# Substitutions in an antibody Fv designed against a uL6 domain protein

The target was a bacterial large ribosomal subunit protein uL6 alpha-beta domain-containing protein.

Target sequence: MSKIGKRPIKLVQDVKVAFNNRVLEVKGPKGSLSSRHIGIDLVIDNETLSVIPSNEGSTKTALIGTTWKLINNMIHGVSQGFQKQLNLVGVGF

Starting Fv, numbered sequentially along each chain: VH: EVKLQESGAELVKPGASVKLSCKASGYTFTDYLIDWVKQRPGQGLEWIGNIDPENGTINYNEKFKNKATLTVDTSSSTAYMQLSSLTSDDSAVYYCARFPRWASPGNGKALDFWGQGTSVTVSS VL: DIVMTQSQKFMSTSVGDRVSITCKASQNVYPDLSWYQQKPGKSPKPLIYWGTKRHTGVPDRFTGSRSGTDFTLTISNVQSEDLADYFCEQSRNQPFTFGAGTKLELK

Predicted complex (target, then binder):
């Protein structure tokens, strides 16, 4: 249960994710994207991905929000593509 | 059919080294990490570490960092664990098991297939 | 290291009974909690992942549940083939750790 005001990101059927050694990989029918995440943690269950504070130190709320948006866009991008977004951060994935 | 075929039993002397193998078949080798687990007679399970065949990343339990060396050969779909400077405390059954690299709806992350185990006996 | 405590080392049962095997984590490990079955002379087999989800081919008499850091494996209508050792494992934080196991024995 998130207490930081961010809803867990819903995993879609055709997307798979891996978070190892601070690198998130997201793979779907439209391709693969990866990103490095330091200072936060990710909790992945069978339906959702949650961005939570790091166990190793303090985590800024802004970092959680920024990370959430990036990951949500990555999941959308590899599933549906970036056809609707001209100003997405990380263009070039 | 998924298989993890481990190498045969080893009888070794103290101070020696041994290299165990775990040959995978029936699945995409790089979609799973290979974990190694120690089980001494009448005792529980200890996680030694794992190796990601996709990128070669290795994670060790600190307890085993100076005991075990994990490698893979992706061309033969085989993982290896070398145990060095063997003592009687290293006498155990050693399992390899696969751990999914990916999480997705309906696909859980656990040690979902185990090899048959390799018995290592250290005696003088 | 996260300690996984299975306080029941042995449990005696009869065919047809309902048994519950407990596993307590020293800190939050949800959802990264798994259960394994190991029969004598055999390698462990997966039963439950994500604390509550059955692996493919696992009979529905095996149920995983969670309350906070307390995890429970329940076996309803115990069958003779269910007599085995049961281990929990957390894979949330390295090193991954196992409970000491619970042996289910015939009364």
């Amino acid at each position: 249960m998130s207490k930081i005001g961010k809803r867990p990101i819903k995993l879609v059927q055709d997307v798979k994710v891996a978070f190892n050694n601070r690198v998130l990989e997201v793979k779907g029918p439209k391709g693969s994207l990866s990103s490095r995440h330091i200072g936060i943690d990710l909790v992945i269950d069978n339906e959702t991905l949650s961005v939570i504070p790091s166990n190793e130190g303090s985590t800024k709320t802004a970092l959680i929000g920024t990370t959430w948006k990036l990951i949500n866009n990555m999941i959308h991008g590899v599933s549906q593509g970036f056809q609707k977004q001209l100003n997405l951060v990380g263009v070039g994935f | 059919e998924v298989k993890l075929q481990e190498s045969g039993a080893e009888l070794v002397k103290p101070g020696a080294s041994v290299k165990l193998s775990c040959k995978a078949s029936g699945y995409t080798f790089t979609d799973y990490l290979i974990d190694w687990v120690k089980q001494r007679p009448g005792q529980g399970l200890e996680w030694i570490g794992n190796i990601d065949p996709e990128n070669g990343t290795i994670n060790y339990n600190e307890k085993f960092k100076n005991k075990a060396t994990l490698t893979v050969d992706t061309s033969s779909s085989t993982a290896y664990m070398q145990l060095s400077s063997l003592t009687s405390d290293d006498s155990a059954v050693y399992y390899c098991a696969r751990f999914p690299r990916w999480a997705s709806p309906g696909n859980g992350k656990a040690l979902d297939f185990w090899g048959q185990g390799t018995s290592v006996t250290v005696s003088s | 290291d996260i300690v996984m405590t299975q306080s029941q080392k042995f449990m005696s049962t009869s065919v047809g009974d309902r048994v519950s095997i407990t596993c307590k984590a020293s800190q939050n490990v949800y959802p990264d909690l798994s259960w394994y079955q190991q029969k004598p002379g055999k390698s462990p087999k997966p039963l439950i992942y994500w604390g509550t989800k059955r692996h493919t081919g696992v009979p529905d008499r095996f149920t995983g549940s969670r309350s906070g850091t307390d995890f429970t494996l329940t076996i309803s209508n115990v069958q003779s083939e269910d007599l085995a050792d049961y281990f929990c494992e957390q894979s949330r934080n390295q090193p991954f750790t196992f409970g000491a196991g619970t042996k289910l024995e015939l009364k």

All structures and outcomes were computed, and none was measured experimentally.

Candidate 1. The substitutions were heavy-chain Thr57Glu, Arg101Asn and Ser104Tyr. Predicted affinity fell sharply from that of the starting design. In CDR-H3, Arg101 had formed a salt bridge with target Glu25 and Ser104 had rested against target Lys16, while Thr57 in CDR-H2 had grazed target Asn21. The new complex could not be modelled reliably, so the loss could not be traced to one position.

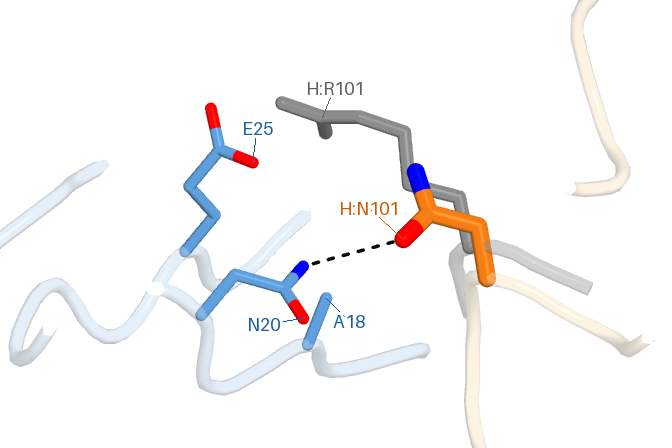
Heavy-chain Arg101Asn is shown with the old side chain in gray, the new one in orange, and target Ala18, Asn20 and Glu25 in blue. Throughout, dashed lines are the polar contacts of just the one model drawn; some don't hold up in repeat predictions, and the text doesn't count them.

Candidate 2. Heavy-chain Pro105Val with light-chain Arg92Tyr looked about level with the incumbent in the prediction and was not kept. Arg92 in CDR-L3 had made a salt bridge to target Asp41, hydrogen-bonded to the Leu42 backbone and touched Val43. Tyr92 engaged only Asp41, through packing and a hydrogen bond. Val105 lost the proline's contacts with target Leu11, Val12 and Gln13. The binder also shifted, bringing heavy-chain Ala103 against target Ile44 and taking heavy-chain Ser104 off target Lys16.

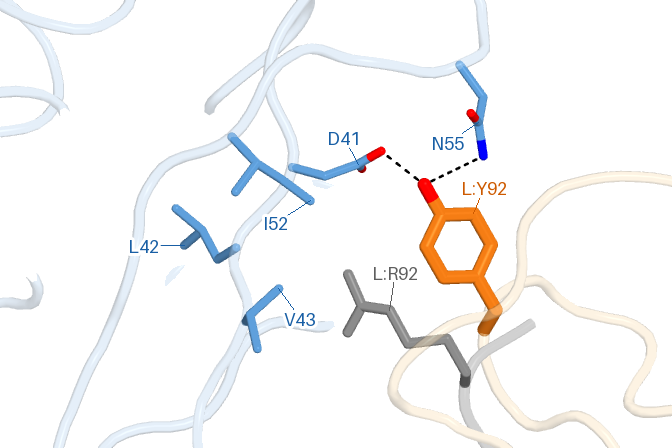
Light-chain Arg92Tyr is shown beside target Asp41, Leu42 and Val43.

Candidate 3. Heavy-chain Ala103Ser with light-chain Trp50Phe was expected to strengthen binding, and this candidate became the incumbent. Ser103 kept the backbone-to-backbone hydrogen bond with target Val17, and Phe50 in CDR-L2 still lay against target Asp45 and Asn46. Nearby, light-chain Lys53 gained a salt bridge with target Glu47. That bridge may have contributed, but neither substitution could be credited separately.

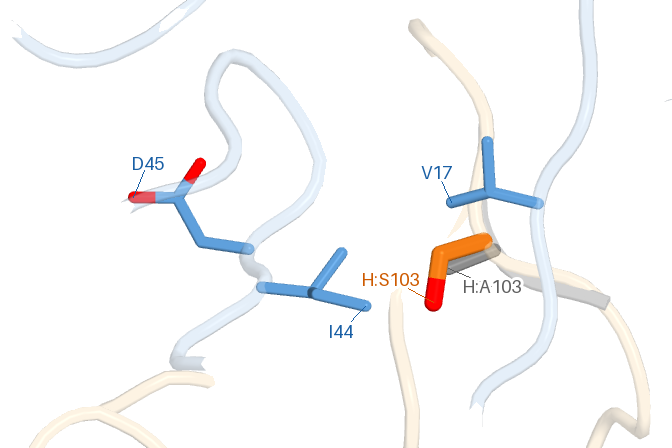
Heavy-chain Ala103Ser is shown with target Val17, Ile44 and Asp45.

Candidate 4. The model suggested that heavy-chain Ser104Met with light-chain Pro31Asn and Phe50Trp left affinity about where it was, and the incumbent stood. Met104 stayed against target Lys16. In CDR-L1, Asn31 exchanged the proline's contact with target Val43 for hydrogen bonds to Asp45. Trp50 and heavy-chain Pro105 and Gly106 reached target Glu47, whose salt bridge with light-chain Lys53 gave way to simple packing. These gains and losses may have cancelled.

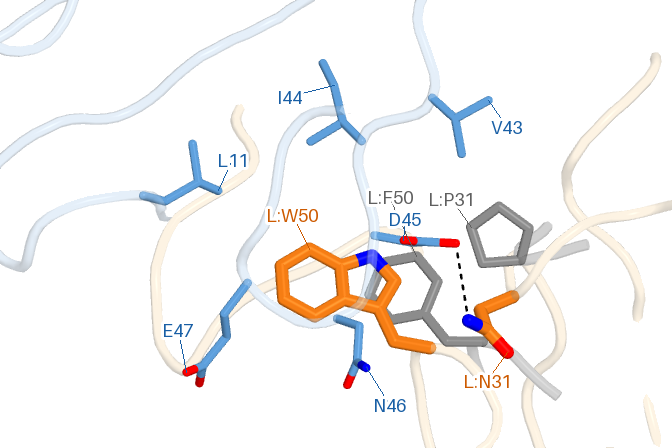
Light-chain Phe50Trp and Pro31Asn are shown with target Val43, Asp45, Asn46 and Glu47.

Candidate 5. There was reason to expect that heavy-chain Trp102Phe and Ser103Ala made binding much weaker. Phe102 met the same target strand residues as tryptophan (Lys16, Val17, Ala18, Glu25 and Lys27), and Ala103 kept the backbone bond to Val17, so the contacts did not explain the drop. The smaller ring may have covered this surface less fully, although the reversal at 103 could also have contributed.

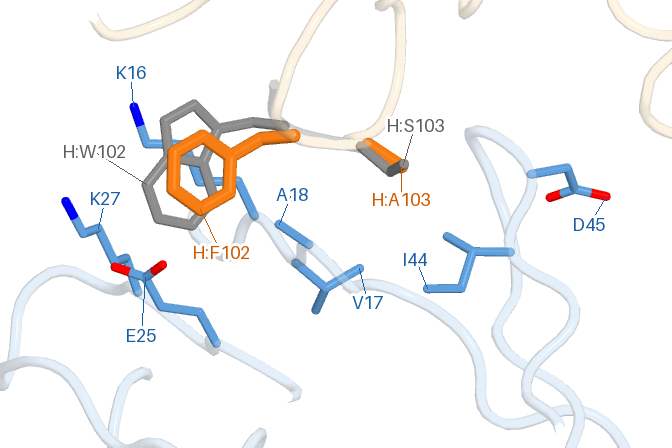
Heavy-chain Trp102Phe and Ser103Ala are shown with target Lys16, Val17, Ala18, Glu25 and Lys27.

Candidate 6. The sole substitution was light-chain Pro31Asp. Predicted affinity worsened. Proline had sat against target Val43, whereas aspartate found no stable partner, and a new contact between light-chain Phe50 and target Ile44 did not compensate. A carboxylate was probably ill suited to a site beside hydrophobic Val43 and acidic Asp45, where neutral asparagine had found hydrogen bonds.

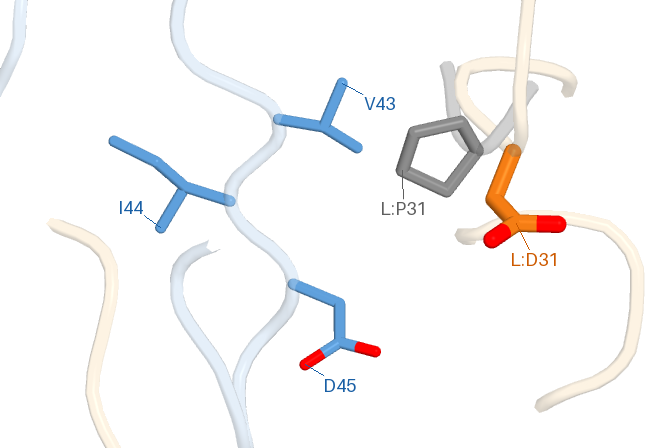
Light-chain Pro31Asp is shown near target Val43, Ile44 and Asp45.

Candidate 7. Heavy-chain Gly106Thr with light-chain Arg92Trp looked like a large step backward in the model. Trp92 lay against target Leu42 and Val43 but lacked the arginine's salt bridge to Asp41 and hydrogen bond to the Leu42 backbone. Thr106 lost the glycine's marginal contact with target Asn46. The missing polar bonds were a plausible cause, though replacing glycine could also have strained CDR-H3.

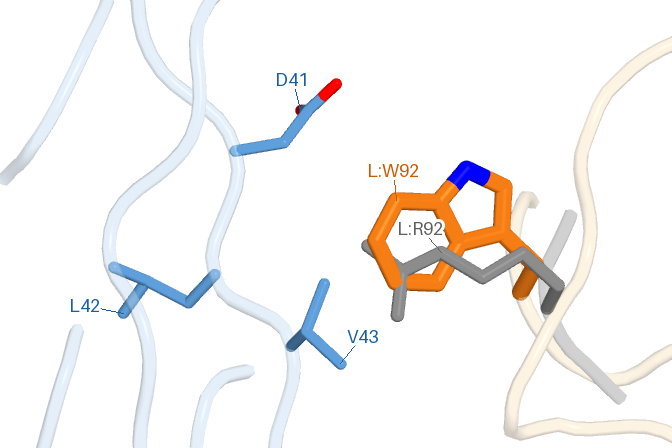
Light-chain Arg92Trp is shown with target Asp41, Leu42 and Val43.

Candidate 8. Heavy-chain Asn59Trp with light-chain Asp32Glu and Phe50Leu was predicted to weaken binding. Leu50 held target Asp45 but lost Asn46. Trp59 in CDR-H2 gave up a faint contact with target Asn21, and Glu32, like the aspartate before it, only brushed target Ile44. Neither enlarged side chain added a contact, and reduced packing at position 50 may have played a part.

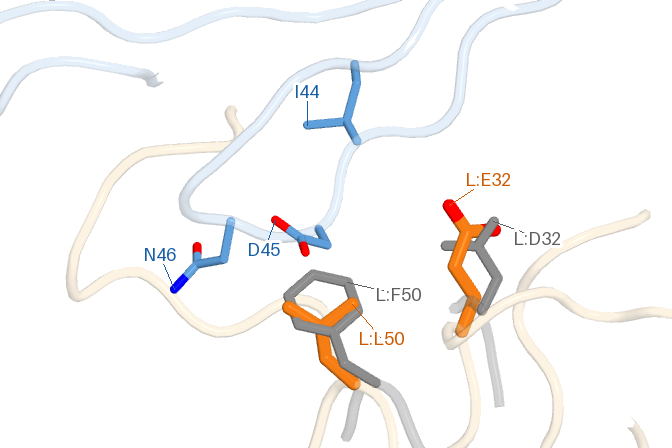
Light-chain Phe50Leu and Asp32Glu are shown with target Ile44, Asp45 and Asn46.

Candidate 9. The model suggested that heavy-chain Ser104Asp with light-chain Asp32Pro left affinity lower than the incumbent's. Asp104 stayed against target Lys16 but formed no salt bridge, despite the opposite charges. Pro32 lost the slight contact with target Ile44, and heavy-chain Pro105 slipped off target Gln13. Either substitution might have disturbed the shape of its loop.

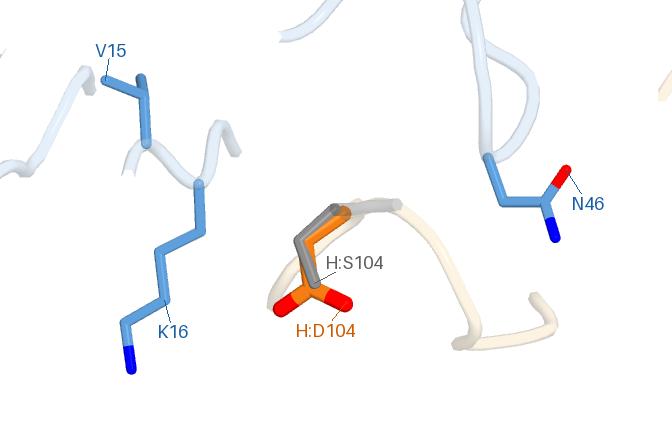
Heavy-chain Ser104Asp is shown beside target Val15, Lys16 and Asn46.

Candidate 10. Light-chain Phe50Leu and Lys53Glu were expected to make binding neither stronger nor weaker, and were not adopted. This time Leu50 retained both target Asp45 and Asn46. The charge reversal removed the salt bridge to target Glu47, but Glu53 settled against Asn46, which also gained a hydrogen bond from the backbone of heavy-chain Gly106. The bridge therefore appeared replaceable.

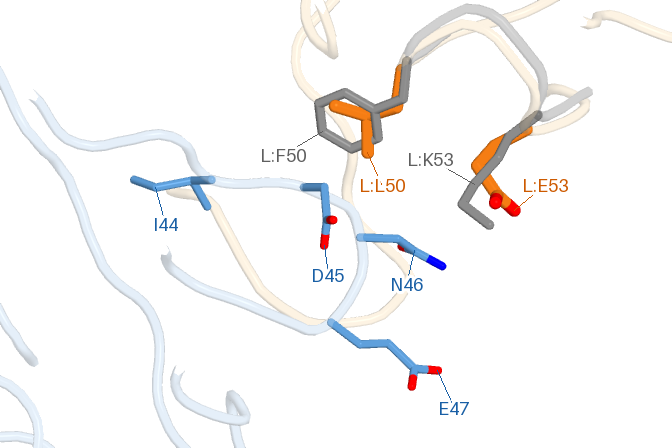
Light-chain Phe50Leu and Lys53Glu are shown with target Asp45, Asn46 and Glu47.

Candidate 11. Heavy-chain Arg101Asn was tested alone. Computed affinity worsened greatly. The salt bridge with target Glu25 disappeared, and the shorter, neutral asparagine only skimmed target Val17, Ala18 and Asn20. This implied that the reach and charge of arginine mattered, and that this substitution could have accounted for much of the loss in candidate 1.

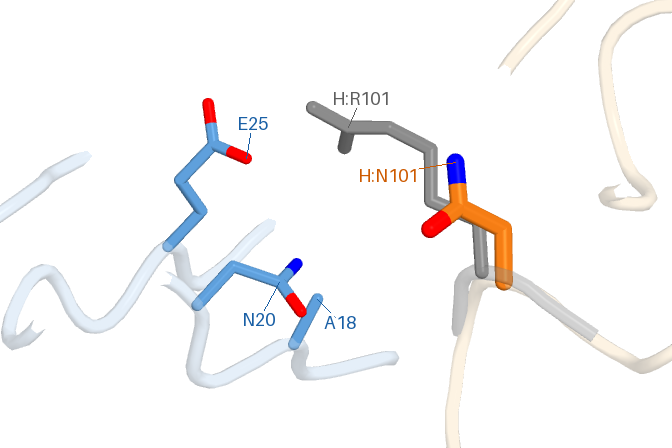
Heavy-chain Arg101Asn is shown with target Ala18, Asn20 and Glu25.

Candidate 12. Heavy-chain Thr57Ser and Asn59Tyr with light-chain Tyr30Phe looked, as modelled, like a major setback. Ser57 turned a faint contact with target Asn21 into a hydrogen bond, and heavy-chain Ser103 reached target Ile44. Tyr59 and Phe30 lost marginal contacts with target Asn21 and Val43, respectively, and light-chain Lys53 lost its bridge to target Glu47. These modest changes did not explain so large a decline.

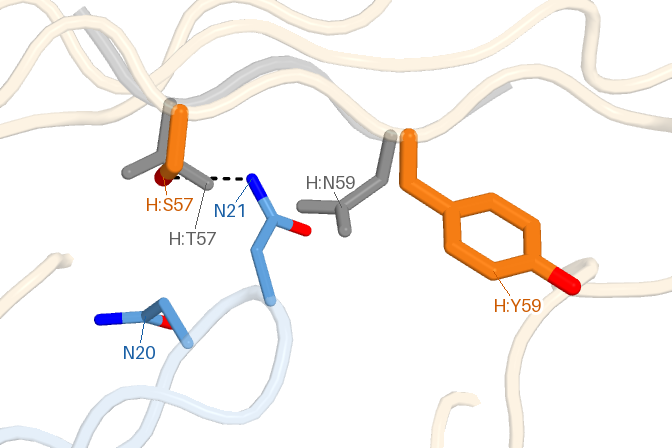
Heavy-chain Thr57Ser and Asn59Tyr are shown near target Asn20 and Asn21, with the old binder superimposed on the new pose.

Candidate 13. Heavy-chain Leu33Phe was predicted to strengthen binding and was carried forward in a new incumbent. Leucine at this CDR-H1 position had made no consistent contact, whereas phenylalanine lay against target Asn20. The larger, flat side chain probably spanned a gap that leucine could not, and it did so without costing contacts elsewhere.

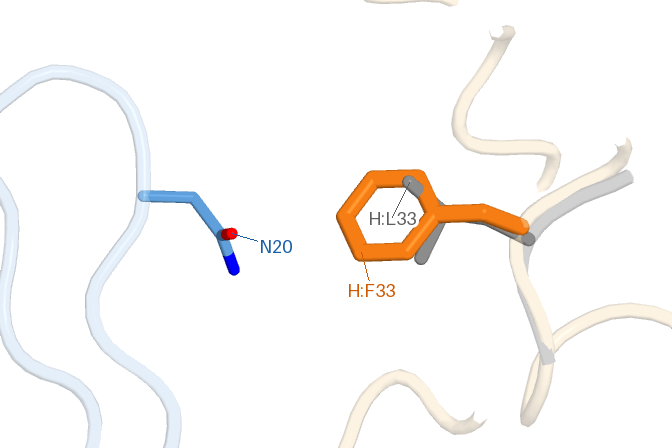
Heavy-chain Leu33Phe is shown beside target Asn20.

Candidate 14. The model suggested that heavy-chain Thr57Glu with light-chain Arg92Trp left affinity far lower than before. Glu57 hydrogen-bonded to target Asn21, which threonine had scarcely reached. Trp92 rested on target Asp41 and Val43 without either of the arginine's polar bonds, and light-chain Pro31 lost contact with target Asp45. The resemblance to candidate 7 pointed toward position 92.

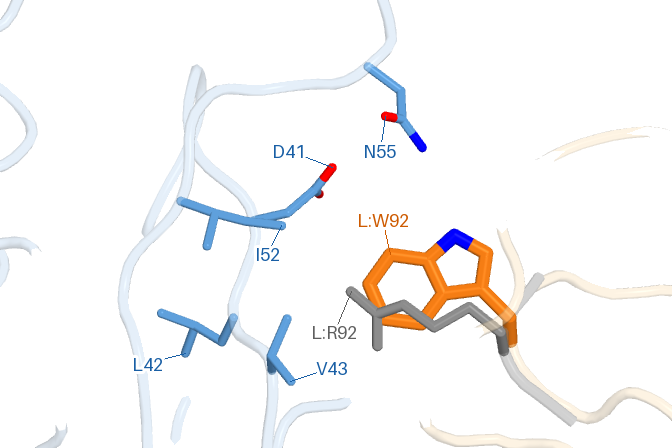
Light-chain Arg92Trp is shown near target Asp41, Leu42 and Val43.

Candidate 15. There was reason to expect that light-chain Arg92Trp alone made binding much weaker. Tryptophan touched target Asp41, Val43 and Ile52, but this packing apparently could not replace the salt bridge and backbone hydrogen bond. Tyrosine had kept a hydrogen bond to Asp41 in candidate 2, where there was no net loss, suggesting that this carboxylate needed a polar partner.

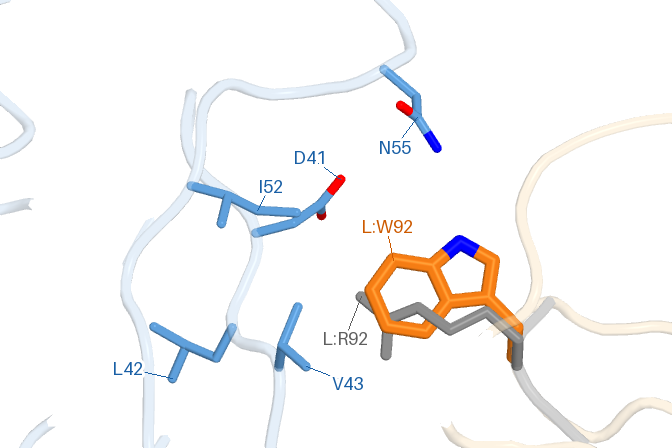
Light-chain Arg92Trp is shown with target Asp41, Leu42, Val43 and Ile52.

Candidate 16. The substitutions were heavy-chain Thr57Glu, Pro105Val and Asn107Ser. Predicted affinity improved, and all three were kept. Glu57 again hydrogen-bonded to target Asn21, Val105 preserved the proline's packing against target Leu11, Val12 and Gln13, and position 107 remained at the fringe of target Asn46. Heavy-chain Gly106 gained a backbone-to-backbone hydrogen bond with Asn46, perhaps because its new neighbours let the loop adjust. The individual contributions were not resolved.

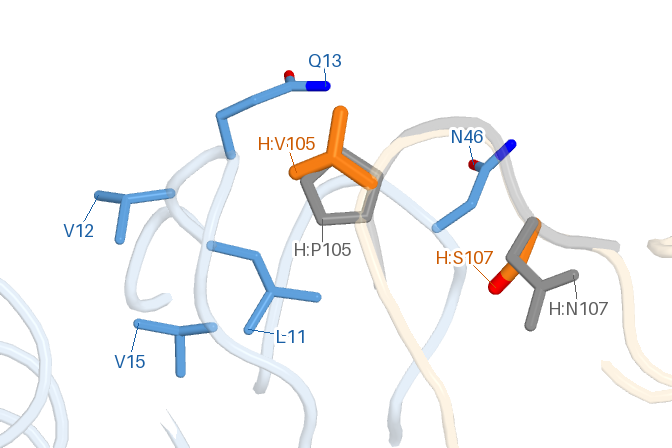
Heavy-chain Pro105Val and Asn107Ser are shown with target Leu11, Val12, Gln13 and Asn46.

Candidate 16 was the best design overall, with a confidently modelled interface and predicted binding far better than at the start. It carried heavy-chain Leu33Phe, Thr57Glu, Ala103Ser, Pro105Val and Asn107Ser, together with light-chain Trp50Phe.

Final sequence: VH: EVKLQESGAELVKPGASVKLSCKASGYTFTDYFIDWVKQRPGQGLEWIGNIDPENGEINYNEKFKNKATLTVDTSSSTAYMQLSSLTSDDSAVYYCARFPRWSSVGSGKALDFWGQGTSVTVSS VL: DIVMTQSQKFMSTSVGDRVSITCKASQNVYPDLSWYQQKPGKSPKPLIYFGTKRHTGVPDRFTGSRSGTDFTLTISNVQSEDLADYFCEQSRNQPFTFGAGTKLELK

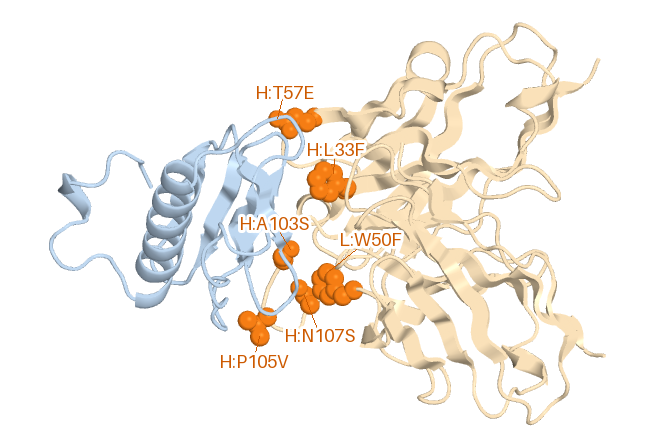
The final complex is shown with the target in pale blue, the binder in pale orange and the side chains that differ from the start as orange spheres.

Above all, the predictions favored arginines facing two target carboxylates: heavy-chain Arg101 at Glu25 and light-chain Arg92 at Asp41. In heavy-chain CDR-H3, they favored a large aromatic at 102 over the target strands, proline or valine at 105 against the target loop from Leu11 to Gln13, and small residues at 103 and 106 whose backbones bonded to target Val17 and Asn46. Heavy-chain Phe33 added useful packing against target Asn20, and light-chain Pro31 suited the surface at target Val43. A hydrogen-bonding heavy-chain Glu57 at target Asn21 and an aromatic light-chain Phe50 at target Asp45 and Asn46 were also favored, although these, like the preferences at heavy-chain 102 to 106, rested on combined substitutions.

The predictions argued against a short, neutral residue at heavy-chain 101, an acid at light-chain 31 and, less certainly, a smaller ring at heavy-chain 102. They also disfavored trading the polar bonds of light-chain Arg92 for aromatic packing alone.